This site asks a binder to handle two kinds of chemistry side by side: a strongly acidic loop, and a patch of aliphatic side chains bordered by small polar residues. The target is a NigD-like C-terminal beta sandwich domain-containing protein from Bacteroidia, and the binder is a 126-residue nanobody.

Target sequence: MRRNFYLVWALLVVFASGCSMDNEESEYYQYTLGVVEGNSASTFMIFTDGGERLRPVEFQPTNYEIEEGKRVLARYSVIEESDSETYDYSVKLASISNVLTKQIVVANEEVRDTIGNDPVTINWLSIGNGYLNVDFAFWADSEPHYFDLVLDSTKQDKEGFITLNFHHNAKEDIKYMQYSGLISFPLEMLEDDAADSVKLLFTSKKEDNSIFTKELEYKYGEEE

Starting nanobody: QVQLQESGGGLVQAGGSLTLSCAVSGLISSIHSMGWFRQAPGKEREFVAAINWLTGSTYYTDSVKGRFTISRDNAKNTVFLQMNSLKPEDTAVYYCAALDFSRSRRMRDLNAYGYWGQGTQVTVSS

Residues are numbered sequentially along each chain, not by an antibody scheme, and all mutations are in the binder. Every structure and binding change here is a computational prediction, unconfirmed by measurement.

## Variant 1: L54I/F101V

In the starting design, the current lead, CDR2 residue L54 rests against target S153 and I162 and makes a backbone hydrogen bond to Q156. In CDR3, F101 contacts target V106, L151, S153 and M189. With L54I/F101V, the binder is predicted to end up binding far worse. No reliable pose emerges. Valine may be too small for the mostly hydrophobic patch under F101, though L54I could also contribute.

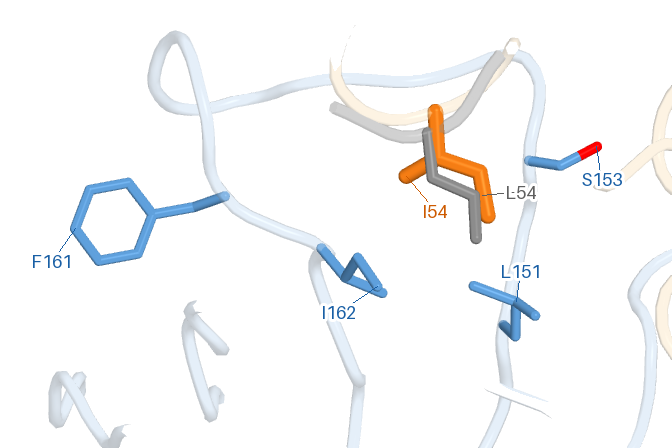
L54I beside target L151, S153, F161 and I162, with the old side chain gray, the new one orange and target residues blue. The close-ups each come from a single predicted structure, whose polar contacts are dashed; a bond that most other predictions lack is treated as absent in the text.

## Variant 2: N52T/L54P/R105S

In CDR2, N52 hydrogen-bonds to target D192 and L54 covers target S153 and I162. CDR3 residue R105 lies along target M189 and E191. The modelled interaction between the target and this variant suffers badly. The binder cannot be placed with confidence, but both threonine and serine may fall short of the acidic loop.

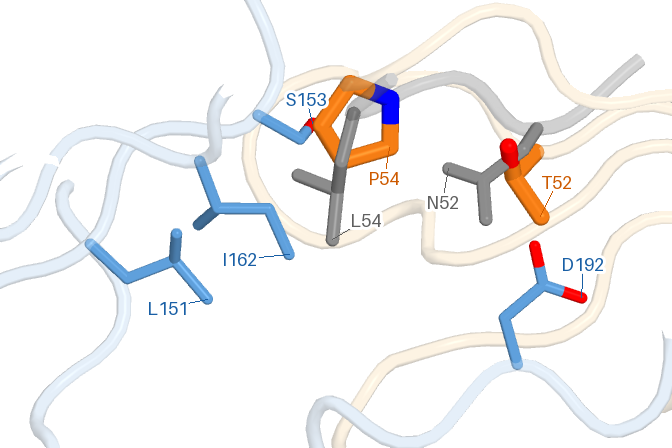
L54P and N52T with target L151, S153, I162 and D192.

## Variant 3: S29F/T55S

CDR1 residue S29 hydrogen-bonds to the backbone of target A107 and, through its own backbone, to target S153. T55 in CDR2 touches target I162. S29F/T55S likely disfavors complex formation strongly. There is no dependable structure to inspect, but phenylalanine replaces a hydrogen-bonding hydroxyl with a ring that may not fit.

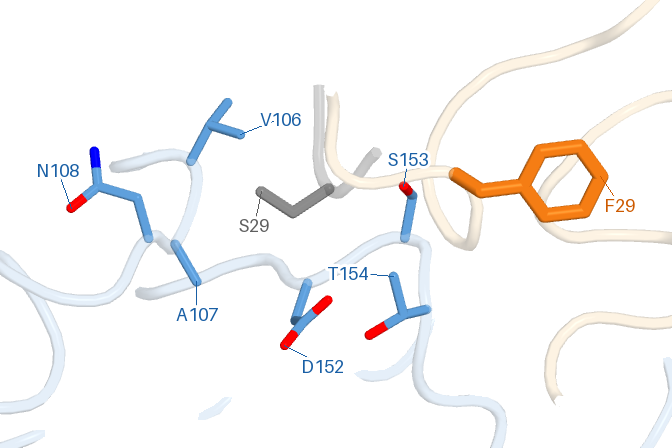
S29F, laid onto the earlier design's pose, near target A107, N108, D152 and S153.

## Variant 4: S29F/L54F

Phenylalanine now replaces both S29, the partner of target A107, and L54, which sits on target S153 and I162. Scoring S29F/L54F suggests much poorer predicted binding to the target. The pose is unresolved. S29F is a suspect shared with variant 3, although neither variant isolates it.

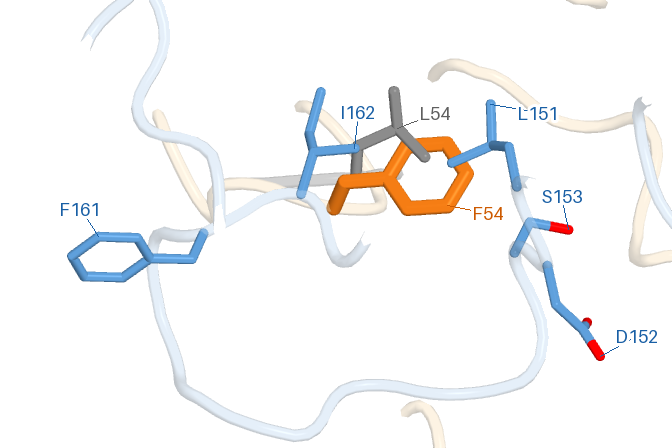
L54F among target L151, D152, S153, F161 and I162.

## Variant 5: S29F/L54F/F101R

The same pair is joined by arginine at F101, whose ring touches target V106, L151, S153 and M189. Per the model, binding moves sharply downward relative to the current lead. Again no trustworthy pose appears. A charge probably suits that patch poorly, but the other two mutations already fare badly without it.

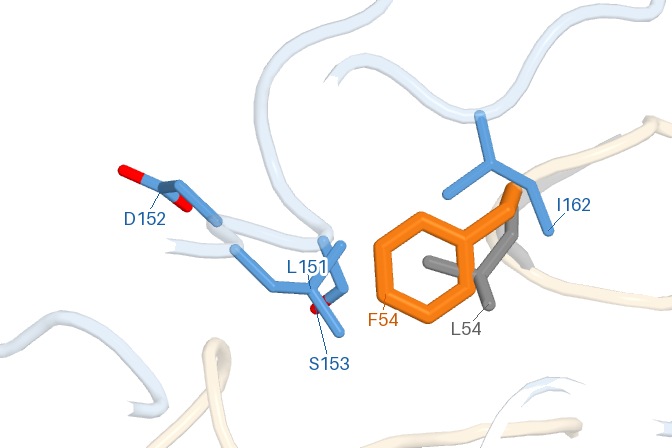
L54F, superimposed on the earlier design's pose, with target L151, D152, S153 and I162.

## Variant 6: I28V/L54P/M107I

I28 in CDR1 touches target T154 and makes a backbone hydrogen bond to S153. Binder L54 contacts target S153, Q156 and I162, while M107 in CDR3 only grazes target D192. With these mutations, the binder ends up with better predicted binding, and all three carry forward in the current lead.

V28 keeps the old contacts. P54 stays on target S153 and I162 but gives up the bond to Q156, and binder I107 gains a backbone hydrogen bond to target D193. Elsewhere, binder L27 meets target N108 and binder S29 settles against target A107 and D152, while F101 leaves target V106. Closer seating of CDR1 and CDR3 may explain the gain. Proline is evidently tolerated here, which points toward N52T or R105S as the trouble in variant 2.

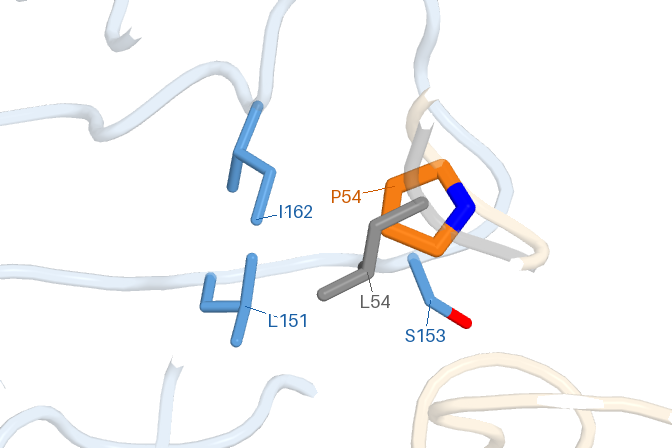
L54P next to target L151, S153 and I162.

## Variant 7: S30R/W53R/Y59S

CDR1 residue S30 only brushes target V106 and S153. In CDR2, W53 leans on target S153, and Y59 hydrogen-bonds to target D192 while touching it and A194. The computed interaction with the target suffers severely. Without a credible pose the cause is uncertain, but exchanging two aromatic rings and adding two long cations may disrupt the fit.

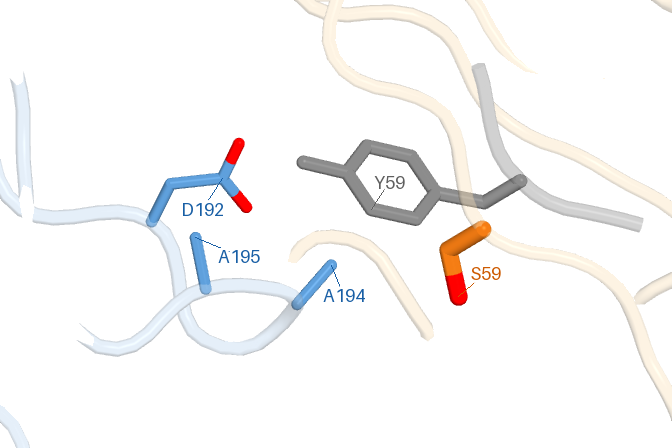
Y59S with target D192, A194 and A195.

## Variant 8: V28T/S29Y

V28 contacts target S153 and T154, and S29 nestles against target A107 and D152, hydrogen-bonding to A107 and S153. V28T/S29Y is predicted to disfavor complex formation heavily. No clear binding geometry results. Threonine is close to valine in size, so another large ring at position 29 seems the likelier cause.

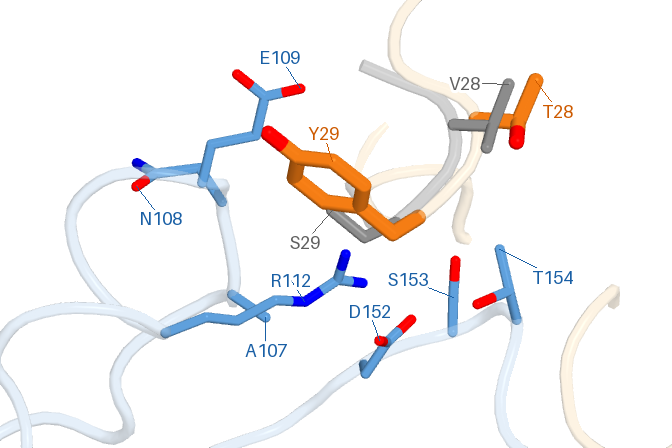
S29Y and V28T near target A107, N108, D152, S153 and T154.

## Variant 9: P54F/F101K

P54 sits on target S153 and I162, and F101 on target L151, S153, M189 and L190. Scoring P54F/F101K suggests poorer binding in the model. The pose shifts: K101 holds no stable contact, and F54 takes over much of its patch, touching target V106, L151, M189 and L190. Binder H32 bonds to the backbone of target M189 and binder T55 reaches target L190, but L27 and V28 lose their contacts with target N108, S153 and T154. The patch appears to recruit a substitute ring at CDR1's expense.

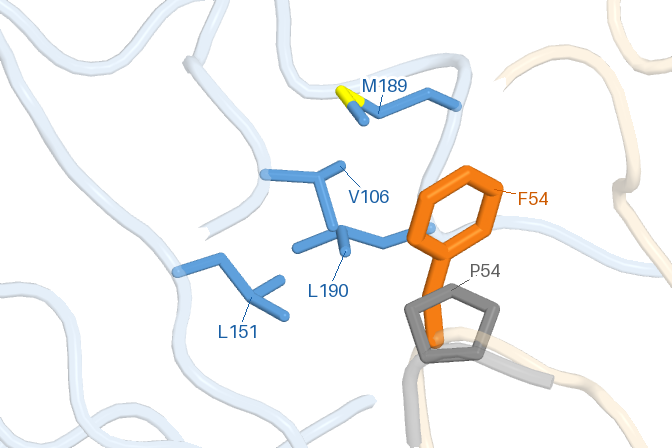
P54F with target V106, L151, M189 and L190, the old binder laid onto the new pose.

## Variant 10: S30N/Y59F

S30 lies at the edge of target V106 and S153, while Y59 bonds to target D192 and covers A194. Per the model, binding after S30N/Y59F moves far downward from the current lead. The complex has no well-defined pose. A ring without its hydroxyl may sit poorly beside a carboxylate, or serine 30, also replaced in variant 7, may help shape CDR1.

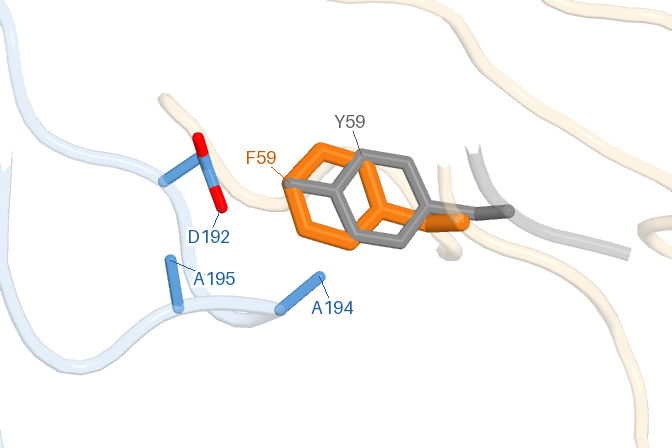
Y59F beside target D192, A194 and A195.

## Variant 11: S29D/R105N

S29 contacts target A107, D152 and S153. In the current lead, R105 forms a salt bridge with target E188, touches E191 and pairs backbone to backbone with D193. With S29D/R105N, the binder is expected to end up binding far worse. No convincing pose is found. Electrostatics is a plausible reason, since the pair puts an acid beside target D192's fellow aspartate D152 and removes a cation from an acidic surface.

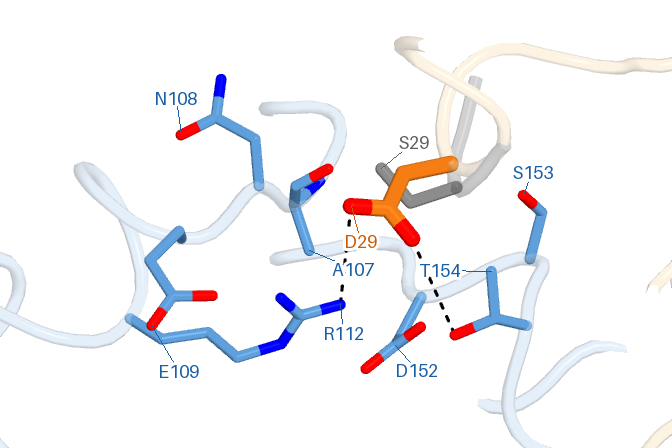
S29D among target A107, N108, E109, R112, D152 and S153.

## Variant 12: Y59N/R106K

Y59 hydrogen-bonds to target D192 and lies against it and A194, while CDR3 residue R106 touches target D193. The predicted interaction between the target and this variant benefits, and both mutations join the current lead. N59 touches only target A194, and K106 stays against target D193. The tyrosine's hydrogen bond is thus dispensable here, but the contacts do not explain the gain.

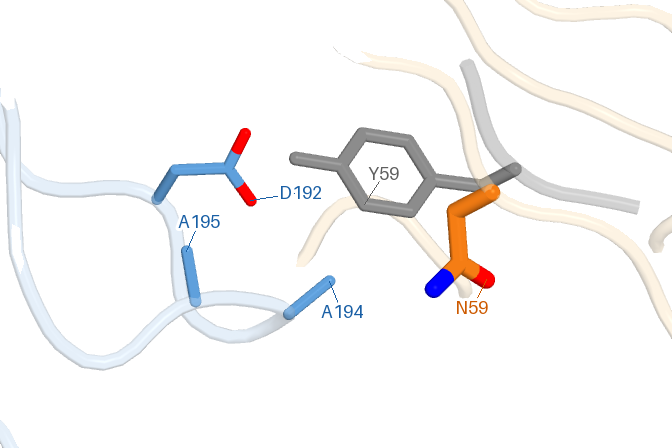
Y59N near target D192, A194 and A195.

## Variant 13: S102T/I107M

CDR3 residue S102 has no lasting target contact, whereas I107 rests on target D192 and A194 and makes a backbone hydrogen bond to D193. S102T/I107M likely disfavors complex formation. M107 keeps that bond but loses the packing. Also lost are binder H32's packing against target D192, framework R72's bond to target Q156 and binder R105's backbone bond to target D193. Branched isoleucine may brace the loop better than flexible methionine, though S102T could share the blame.

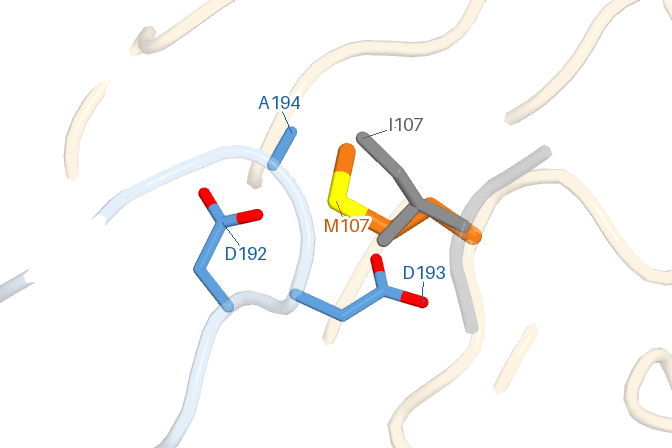
I107M with target D192, D193 and A194.

## Variant 14: N59Q/F101Y/I107R

N59 touches target A194, F101 covers target L151, S153, M189 and L190, and I107 lies along target D192 to A194. Scoring these mutations suggests poorer predicted binding. Q59 and Y101 keep the same partners, and R107 trades packing for salt bridges with target D192 and D193. Binder R72 and R105 again lose their bonds to target Q156 and D193. The new ion pairs may not repay these losses, and tyrosine's hydroxyl may be costly to bury.

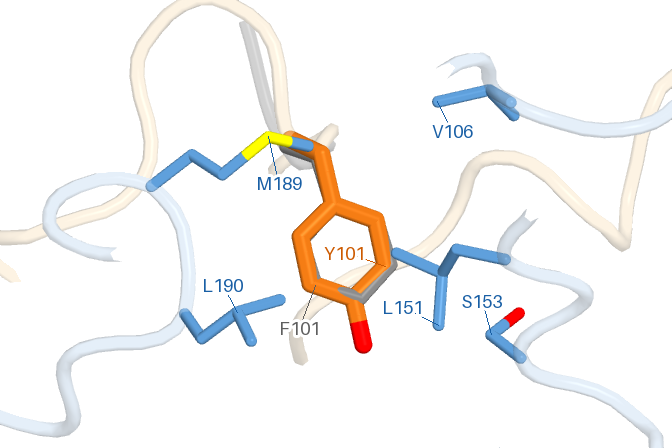
F101Y among target V106, L151, S153, M189 and L190.

## The final design

Variant 12 is the best overall, carrying I28V/L54P/Y59N/R106K/M107I. It is predicted to bind far better than the start, with moderate confidence in the modelled interface.

Final nanobody: QVQLQESGGGLVQAGGSLTLSCAVSGLVSSIHSMGWFRQAPGKEREFVAAINWPTGSTNYTDSVKGRFTISRDNAKNTVFLQMNSLKPEDTAVYYCAALDFSRSRKIRDLNAYGYWGQGTQVTVSS

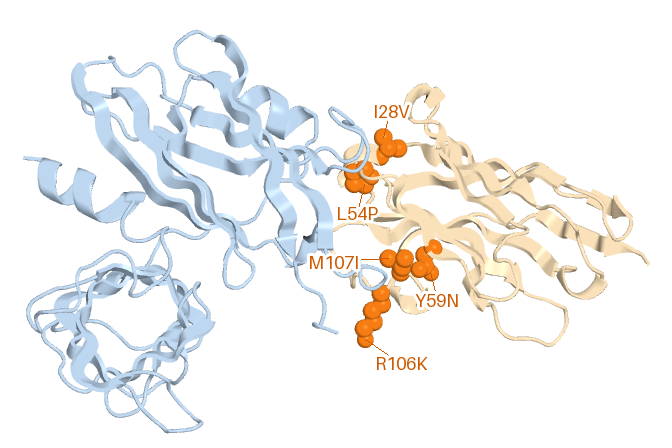
The final complex, with the target pale blue, the binder pale orange and side chains that differ from the start as orange spheres.

## What this target wants

The predictions favor a CDR1 whose backbone grips target S153 from positions 28, 29 and 31, with a small serine at 29 bonding to target A107. They favor phenylalanine at 101 over target L151, M189 and L190, and accept compact P54 with T55 against target I162. Framework R72 and N74 hold target Q156.

Along the acidic stretch, the favored design pairs binder R105 with target E188, H32 with the backbone of target E191, and N52 with target D192. Binder N59, K106 and branched I107 line target D192 to A194.

Because mutations always come in groups, the warnings are inferences. The predictions argue against bulky or acidic residues at 29, small, charged or hydroxyl-bearing replacements at 101, and short neutral residues at 105. They also counsel caution in changing S30, or in giving up isoleucine's packing at 107 for extra salt bridges.